# Side-chain substitutions in an antibody Fv directed at a RadC-like JAB domain

The site on this RadC-like JAB domain-containing protein from Sphingomonadaceae poses a mixed chemical problem. An acidic loop carrying a tryptophan and a proline lies beside strands that present aliphatic, polar and charged side chains. A binder must cover the nonpolar surface while compensating the polar groups it takes out of water.

Target sequence: MPLLDSTQFLLLNDEWTPIHRVSADDDWREVVHELLQHDSQWLVIEQQRFDDQSPAPRWADIRFSRAISRRLRPIEVKLADHVIQGRGHHFSFRAAGLL

Starting Fv: VH: QVQLVQSGAEVKKPGASVKVSCKASGYDFILGPVHWVRQAPGQGLEWMGYIRPKRGDTKYAQNFQDRVTMTRDTSISTAYMELSRLRSDDTAVYYCARSVSPVILLYFDYWGQGTTVTVSS VL: DIVMSQSPSSLSASVGDRVTITCKSSQSLYKSNLQDNLLAWYQQKPGKSPKLLIYWASTRESGVPDRFSGSGSGTDFTLTISSLQPEDFATYYCQQAYNGWTFGQGTKLEIK

Here is the predicted structure of the unmutated complex.
Amino acid sequence: MPLLDSTQFLLLNDEWTPIHRVSADDDWREVVHELLQHDSQWLVIEQQRFDDQSPAPRWADIRFSRAISRRLRPIEVKLADHVIQGRGHHFSFRAAGLL
Amino acid sequence: QVQLVQSGAEVKKPGASVKVSCKASGYDFILGPVHWVRQAPGQGLEWMGYIRPKRGDTKYAQNFQDRVTMTRDTSISTAYMELSRLRSDDTAVYYCARSVSPVILLYFDYWGQGTTVTVSS
Amino acid sequence: DIVMSQSPSSLSASVGDRVTITCKSSQSLYKSNLQDNLLAWYQQKPGKSPKLLIYWASTRESGVPDRFSGSGSGTDFTLTISSLQPEDFATYYCQQAYNGWTFGQGTKLEIK
């Protein structure tokens, strides 16, 4: 039976040090609580492609990346990267110039 | 694409200083720290410290604290490591290293080619 | 500081063999906030810079062959090469990132 992509948020401080990881399936209020509780200034989207398929970005991934960036703006947190893993490779939005 | 290119080999006498450069390209230099790691002949890897290019703040390994200075010039995307009061046991290959991705920021997916520093009388 | 000990210091193996290298830390590398172990594995060939193989103890870096896998948790970690190839002749290092950056002393792999 096929599974949906598995996505987590990696929370970083202003030094880009990882401090906390939460599931993207969690209520956004829980994500905000963790960001504020840990004085987190950066967030990374960590995405595992369903069934270990190609990490190449799809339109929905770009929309999701932009939606998260919009949600972070009011709380002055930045999207540090969006990384998609699949087939032994990864795709970085930042390295590709999409951020 | 992403590259870290270091300055050339140096031969120094004991008591001198050496300054190694590390020029970055292919990513946003100010995001994330640049680390320095050395390797003496036939020995393992030894972490020396890092500099964060954005703020210029540093953290040094304890055994280098008194002798190392790390700086950067953001206008040319270059980090520097200077080691003073050189001793013969400072003979090593010196690497700059970093991650260009925050998911692996604590680890080093890109390394410079290394700079051989030889300290001999 | 966290001390990293690798075993063995060197080994010889034949092409096609399964090879296991271990790394032991002086304290746990598991950080519950991150739900992960802060350990990496590197490969270094003579005259070359190290190459990242595994990070977060078990996650393979892009472009690293499937025959490389990492496992373990807490203080005990293992790098496994499931079917040794001639190009795997190298020295392997573990590295903790829990508190500072400390490398193991290395394991030299010789292929016979």

All structures and outcomes here come from computational prediction, not from measurement. Numbering is sequential along each chain and follows no antibody scheme. Binder residues are labelled heavy or light, and all others belong to the target.

In the starting model, the heavy chain meets Asp14 and Glu15 with CDR-H2, and Trp16 with CDR-H1 and CDR-H3. CDR-H3 also reaches Val44 and Val83, while light CDR-L1 runs along Pro18 through Arg21.

Round 1. Heavy Ile104 to Ser in CDR-H3 is paired with light Glu61 to Gln in CDR-L2. The isoleucine has no lasting target contact, and the glutamate only grazes Gly88 and His90. With these substitutions, the complex is predicted to form more readily, and the variant becomes the current lead. Neither new residue holds a contact. Elsewhere, light Gln35 gains a hydrogen bond to Gln8 and heavy Pro102 leaves Asp81, which does not clearly explain the gain.

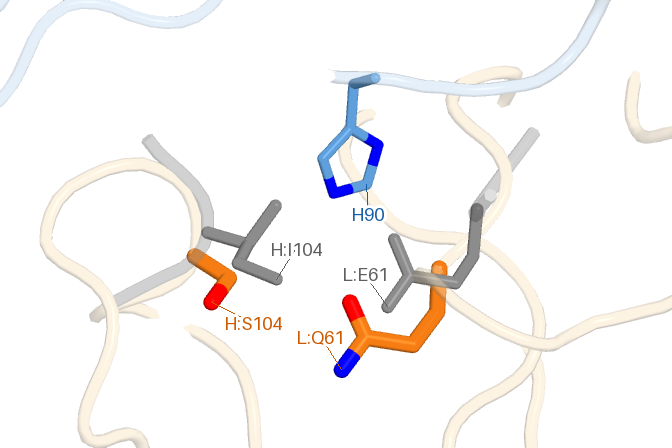
Light Glu61 to Gln and heavy Ile104 to Ser, shown with His90; old side chains are gray, new ones orange and target residues blue. In every panel, a dashed line is a polar contact in that particular model; a bond that most other predictions lack is treated as absent in the text.

Round 2. Heavy Arg55 to His accompanies light Trp56 to Asp. The CDR-H2 arginine forms a salt bridge with Asp14, and the CDR-L2 tryptophan brushes Pro18 and Arg21. The pair is predicted to be strongly detrimental to binding and is dropped. No reliable bound arrangement emerges. A shorter, mostly neutral histidine probably cannot sustain the salt bridge, although losing the tryptophan may also matter.

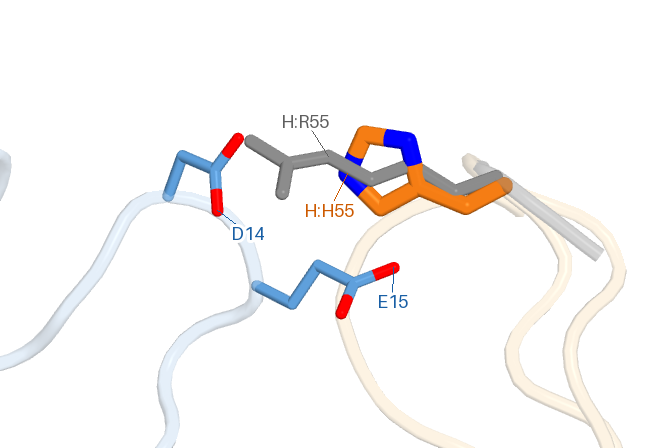
Heavy Arg55 to His, with target Asp14 and Glu15.

Round 3. Heavy Arg52 to Leu replaces a CDR-H2 residue resting against Glu15, and light Trp101 to Tyr alters a CDR-L3 residue with no persistent contact. Predicted affinity improves, and both substitutions carry forward. Leucine still meets Glu15, heavy Pro102 regains Asp81, and heavy Leu105 adds Leu12 and Pro18. Closer CDR-H3 packing may account for the gain, but neither substitution can be credited alone.

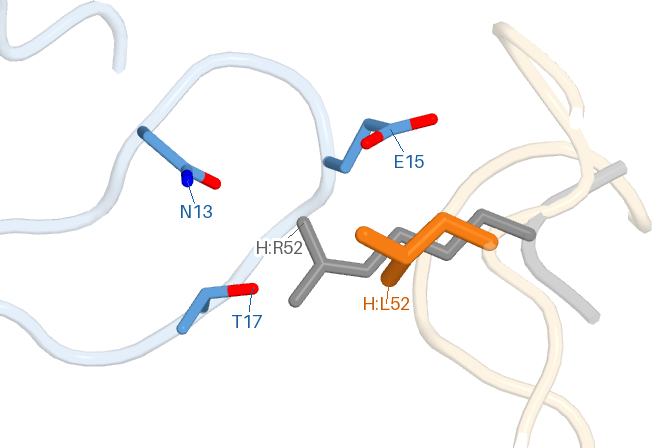
Heavy Arg52 to Leu, with target Asn13, Glu15 and Thr17.

Round 4. Heavy Gly32 to Glu comes with heavy Arg55 to Ile. The CDR-H1 glycine shares a backbone hydrogen bond with Glu15, and the arginine now bridges to both Asp14 and Glu15. The complex is expected to form far less readily, so the current lead stands. The variant cannot be placed with confidence. Removing a positive charge and adding a negative one beside the acidic loop is a plausible cause.

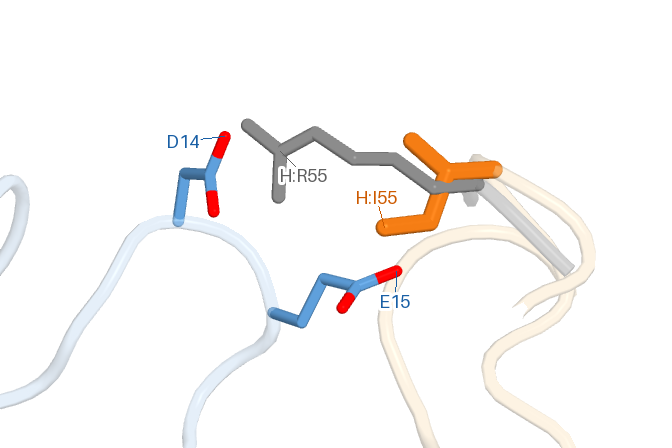
Heavy Arg55 to Ile, overlaid on the earlier design's pose, with target Asp14 and Glu15.

Round 5. Heavy Leu52 to Lys revisits the position against Glu15, while heavy Asp109 to Glu changes a CDR-H3 residue without a stable contact. The pair is predicted to benefit binding and enters the current lead. Lysine keeps the packing, the glutamate stays unengaged, and heavy Leu105 loses Leu12 and Pro18. Positive charge may suit the acidic loop, but no new salt bridge appears and arginine was dispensable here, so the reason is uncertain.

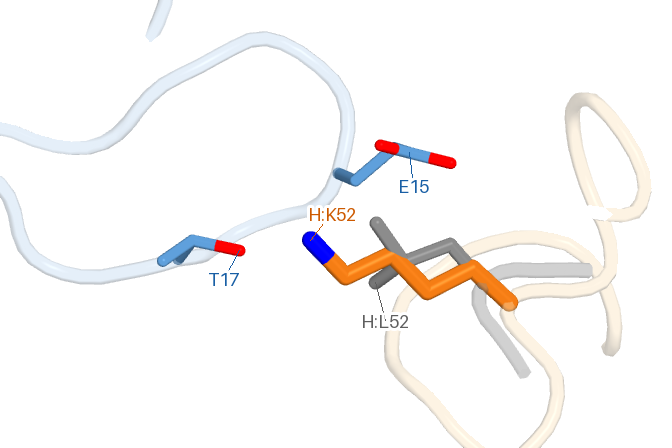
Heavy Leu52 to Lys, with target Glu15 and Thr17.

Round 6. Heavy Leu105 to Ala, made alone, shortens a CDR-H3 side chain lying against Trp16. Modelled affinity improves, and the alanine is kept. It still touches Trp16, while heavy Lys52 gains a hydrogen bond to Thr17 and light Trp56 settles onto Pro18. The smaller residue probably lets neighbouring loops approach the target more closely.

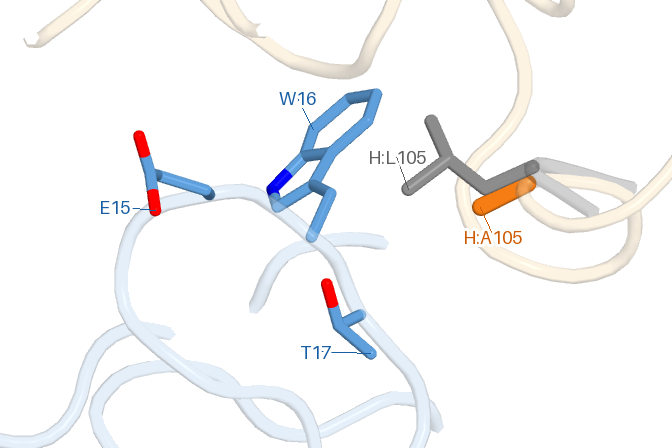
Heavy Leu105 to Ala, with target Glu15, Trp16 and Thr17.

Round 7. Heavy Lys54 to Tyr is combined with light Asn33 to Asp. The CDR-H2 lysine pairs with Asp14 and lies against Glu15; the CDR-L1 asparagine hydrogen-bonds to the backbones of Ile19 and Arg21. The complex is predicted to form less readily, and the variant is set aside. Tyrosine touches both acids without a salt bridge, and aspartate trades Ile19 for His20. Light Gln35 loses its bond to Gln8. These losses apparently outweigh a new salt bridge from heavy Lys52 to Glu15.

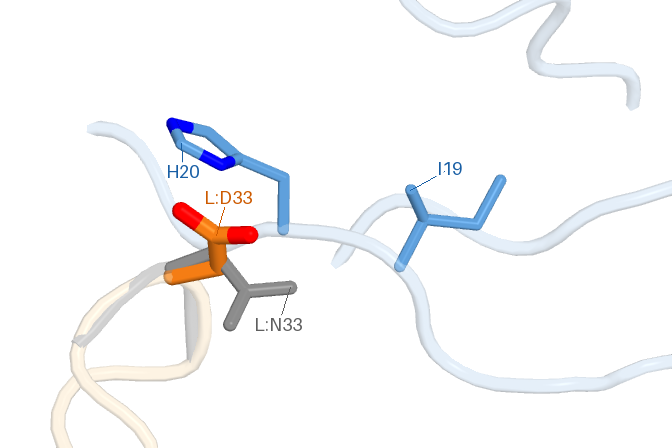
Light Asn33 to Asp, with target Ile19 and His20.

Round 8. Heavy Lys52 to Ile joins heavy Pro102 to Val. The lysine contacts Glu15 and Thr17, and the CDR-H3 proline sits among Trp16, Val44, Ala80 and Asp81. The computed effect on binding is strongly detrimental, and neither is kept. Isoleucine loses the Thr17 bond, valine gains Leu12 but leaves Ala80 and Asp81, and heavy Ala105 parts from Trp16. The missing hydrogen bond and a less constrained CDR-H3 could both contribute.

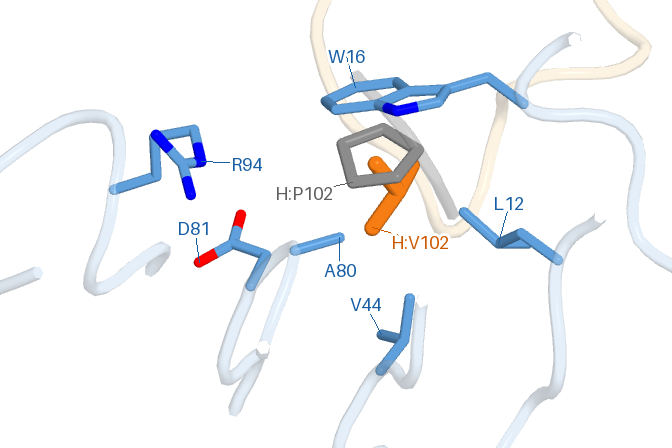
Heavy Pro102 to Val, with target Leu12, Trp16, Val44, Ala80, Asp81 and Arg94.

Round 9. Heavy Val100 to Ile is tested with light Leu34 to Ser. The CDR-H3 valine skims Trp16, whereas the CDR-L1 leucine covers Pro18, Ile19 and His20 and makes a backbone hydrogen bond to Arg21. Predicted affinity declines sharply, leaving the current lead in place. There is no dependable model of the complex. Loss of the leucine's nonpolar surface is a likely cause, though it is not isolated.

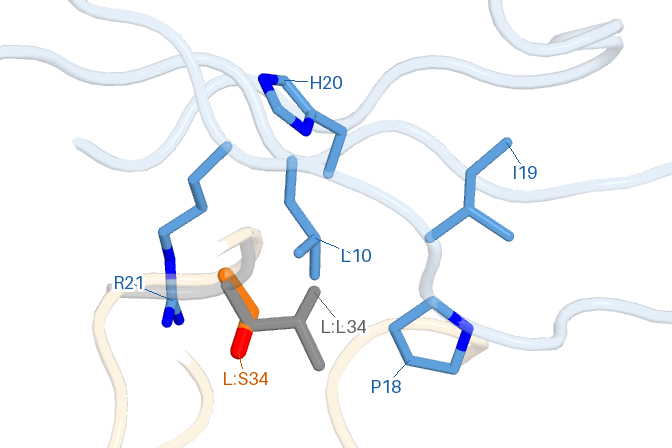
Light Leu34 to Ser, overlaid on the earlier design's pose, with target Leu10 and Pro18 through Arg21.

Round 10. Heavy Leu31 to Trp enlarges a CDR-H1 residue touching Trp16, and light Trp56 to Tyr alters the ring against Pro18 and Arg21. The complex is expected to form less readily, and the pair is discarded. The new tryptophan also reaches Asp14 and Trp42, but tyrosine gives up Pro18 and light Gln35 loses Gln8. The light-chain losses may outweigh the contacts added here and elsewhere.

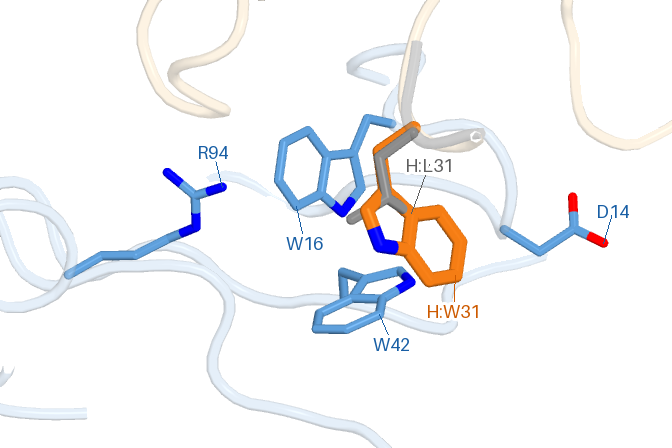
Heavy Leu31 to Trp, with target Asp14, Trp16, Trp42 and Arg94.

Round 11. Heavy Leu31 to Phe, again at Trp16, accompanies light Asp36 to Asn, at the CDR-L1 salt bridge with Arg21. The pair is predicted to be roughly neutral for binding, and the current lead remains. Phenylalanine adds Trp42, asparagine only just reaches Arg21, and the bond from heavy Lys52 to Thr17 disappears. Gains and losses may cancel, or each may be small.

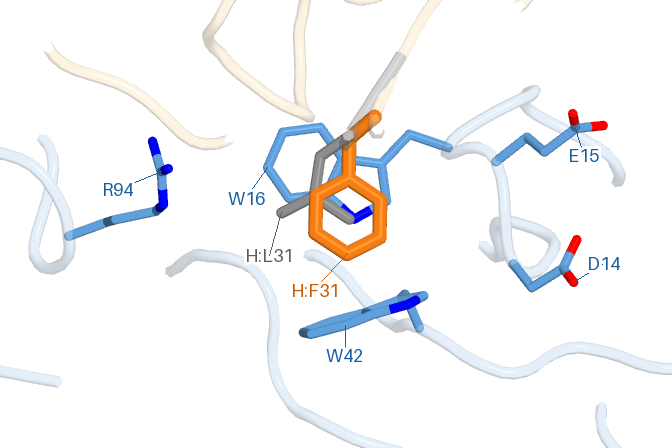
Heavy Leu31 to Phe, with target Asp14, Glu15, Trp16, Trp42 and Arg94.

Round 12. Heavy Pro33 to Ala and heavy Asp57 to Asn both border Glu15, which the CDR-H1 proline grazes and the CDR-H2 aspartate approaches with a like charge. Computed affinity holds about steady, and neither is adopted. Alanine makes no lasting contact, and asparagine touches Glu15 only lightly. The relieved repulsion may be minor, or offset by losing the proline.

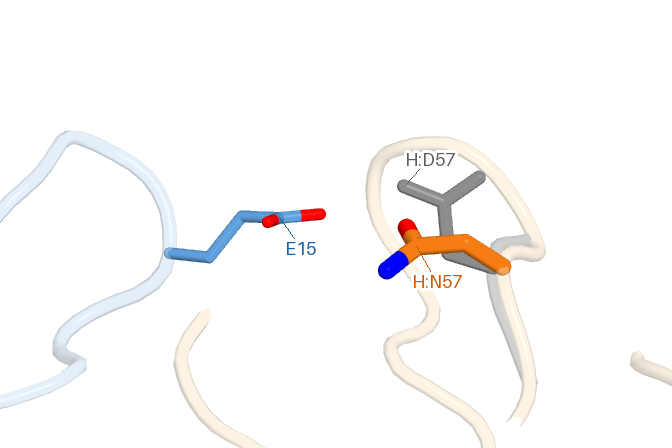
Heavy Asp57 to Asn, with target Glu15.

Round 13. Heavy Pro33 to Lys, at the edge of Glu15, is paired with heavy Ala105 to Trp, against Trp16. The modelled complex forms less readily, so the current lead is retained. The new lysine finds no steady partner, while tryptophan keeps Trp16 and bonds to the Glu15 backbone. Heavy Lys52 exchanges Thr17 for a Glu15 salt bridge, and heavy Lys54 loses both acids. Bulk at heavy position 105 may displace CDR-H2, consistent with round 6.

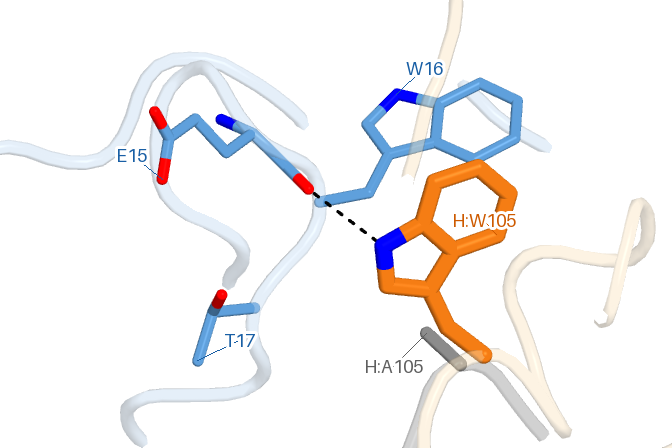
Heavy Ala105 to Trp, with target Glu15, Trp16 and Thr17.

Round 14. Heavy Pro102 to Phe changes the residue among Trp16, Val44, Ala80 and Asp81, and light Asn33 to Ser changes the partner of Ile19 and Arg21. The pair is predicted to be detrimental to binding and is not retained. Phenylalanine gains Trp42 but loses Asp81, and light Trp56 leaves Pro18. Serine preserves the existing bonds and adds one to His20, making the proline replacement the likelier cause.

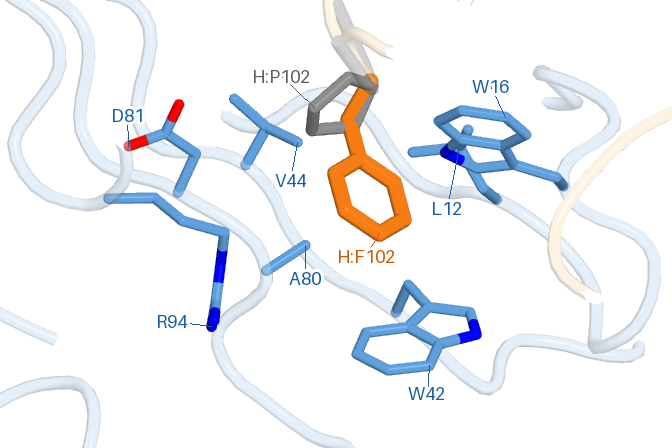
Heavy Pro102 to Phe, with target residues including Trp16, Trp42, Val44, Ala80 and Asp81.

Round 15. Heavy Gly32 to Tyr comes with light Arg60 to Lys. The glycine now just brushes Glu15 and Trp16, and the CDR-L2 arginine bonds to the Gly88 backbone. Expected affinity declines steeply, and the current lead stays. The binder shifts, both new residues make only glancing contacts, and heavy Lys52 and heavy Lys54 lose their bonds to Thr17 and Asp14, respectively. Crowding by tyrosine, the lost Gly88 bond, or both may be responsible.

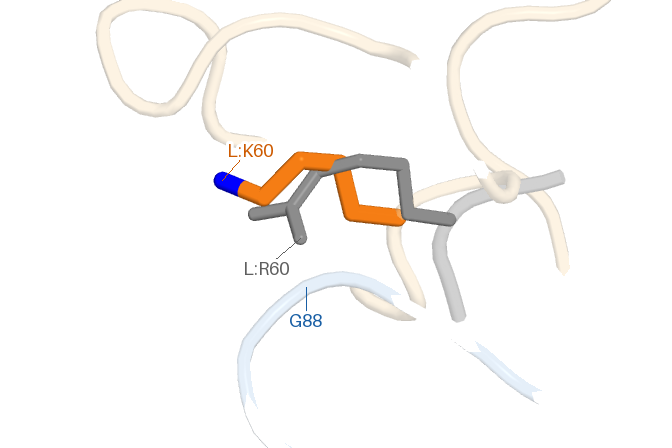
Light Arg60 to Lys, with target Gly88.

Round 16. Heavy Pro102 to Arg, made alone, replaces the ring that meets Trp16, Val44, Ala80 and Asp81. The complex is predicted to form far less readily, and proline stays. Arginine keeps those contacts and adds Leu12, but brings its charge near Arg94. Heavy Lys52 loses Thr17 and heavy Ala105 loses Trp16. Repulsion probably compounds the loss of a compact, rigid ring, a loss shared by the valine and phenylalanine variants.

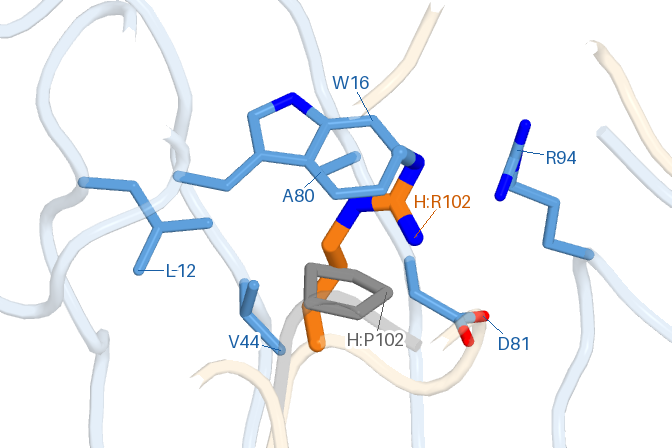
Heavy Pro102 to Arg, with target Leu12, Trp16, Val44, Ala80, Asp81 and Arg94.

The best design overall comes from round 6. Its interface is confidently modelled, and it is predicted to bind far better than the starting Fv. It carries heavy Arg52 to Lys, heavy Ile104 to Ser, heavy Leu105 to Ala, heavy Asp109 to Glu, light Glu61 to Gln and light Trp101 to Tyr.

Final Fv: VH: QVQLVQSGAEVKKPGASVKVSCKASGYDFILGPVHWVRQAPGQGLEWMGYIKPKRGDTKYAQNFQDRVTMTRDTSISTAYMELSRLRSDDTAVYYCARSVSPVSALYFEYWGQGTTVTVSS VL: DIVMSQSPSSLSASVGDRVTITCKSSQSLYKSNLQDNLLAWYQQKPGKSPKLLIYWASTRQSGVPDRFSGSGSGTDFTLTISSLQPEDFATYYCQQAYNGYTFGQGTKLEIK

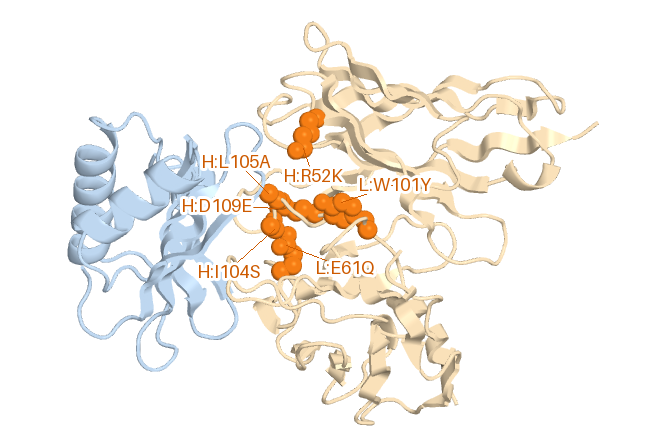
The whole final complex, with the target pale blue, the binder pale orange and side chains that differ from the start as orange spheres.

Against this target, the predictions favor compact residues around Trp16: proline at heavy 102 and alanine at heavy 105, the only choices tested in isolation. Paired substitutions suggest positive side chains at heavy 54 and 55 for Asp14 and Glu15, supported by heavy Lys52 at Thr17. They also point to light Leu34 and light Trp56 as nonpolar cover for Pro18, with CDR-L1 hydrogen-bonding along Ile19 through Arg21 and light Arg60 reaching Gly88. The predictions disfavor positive charge at heavy 102 near Arg94 and, less directly, replacing heavy Gly32, adding bulk at heavy 105 or removing the salt bridges to the acidic loop. Larger aromatic residues often add contacts, yet none of the variants carrying them improves predicted binding.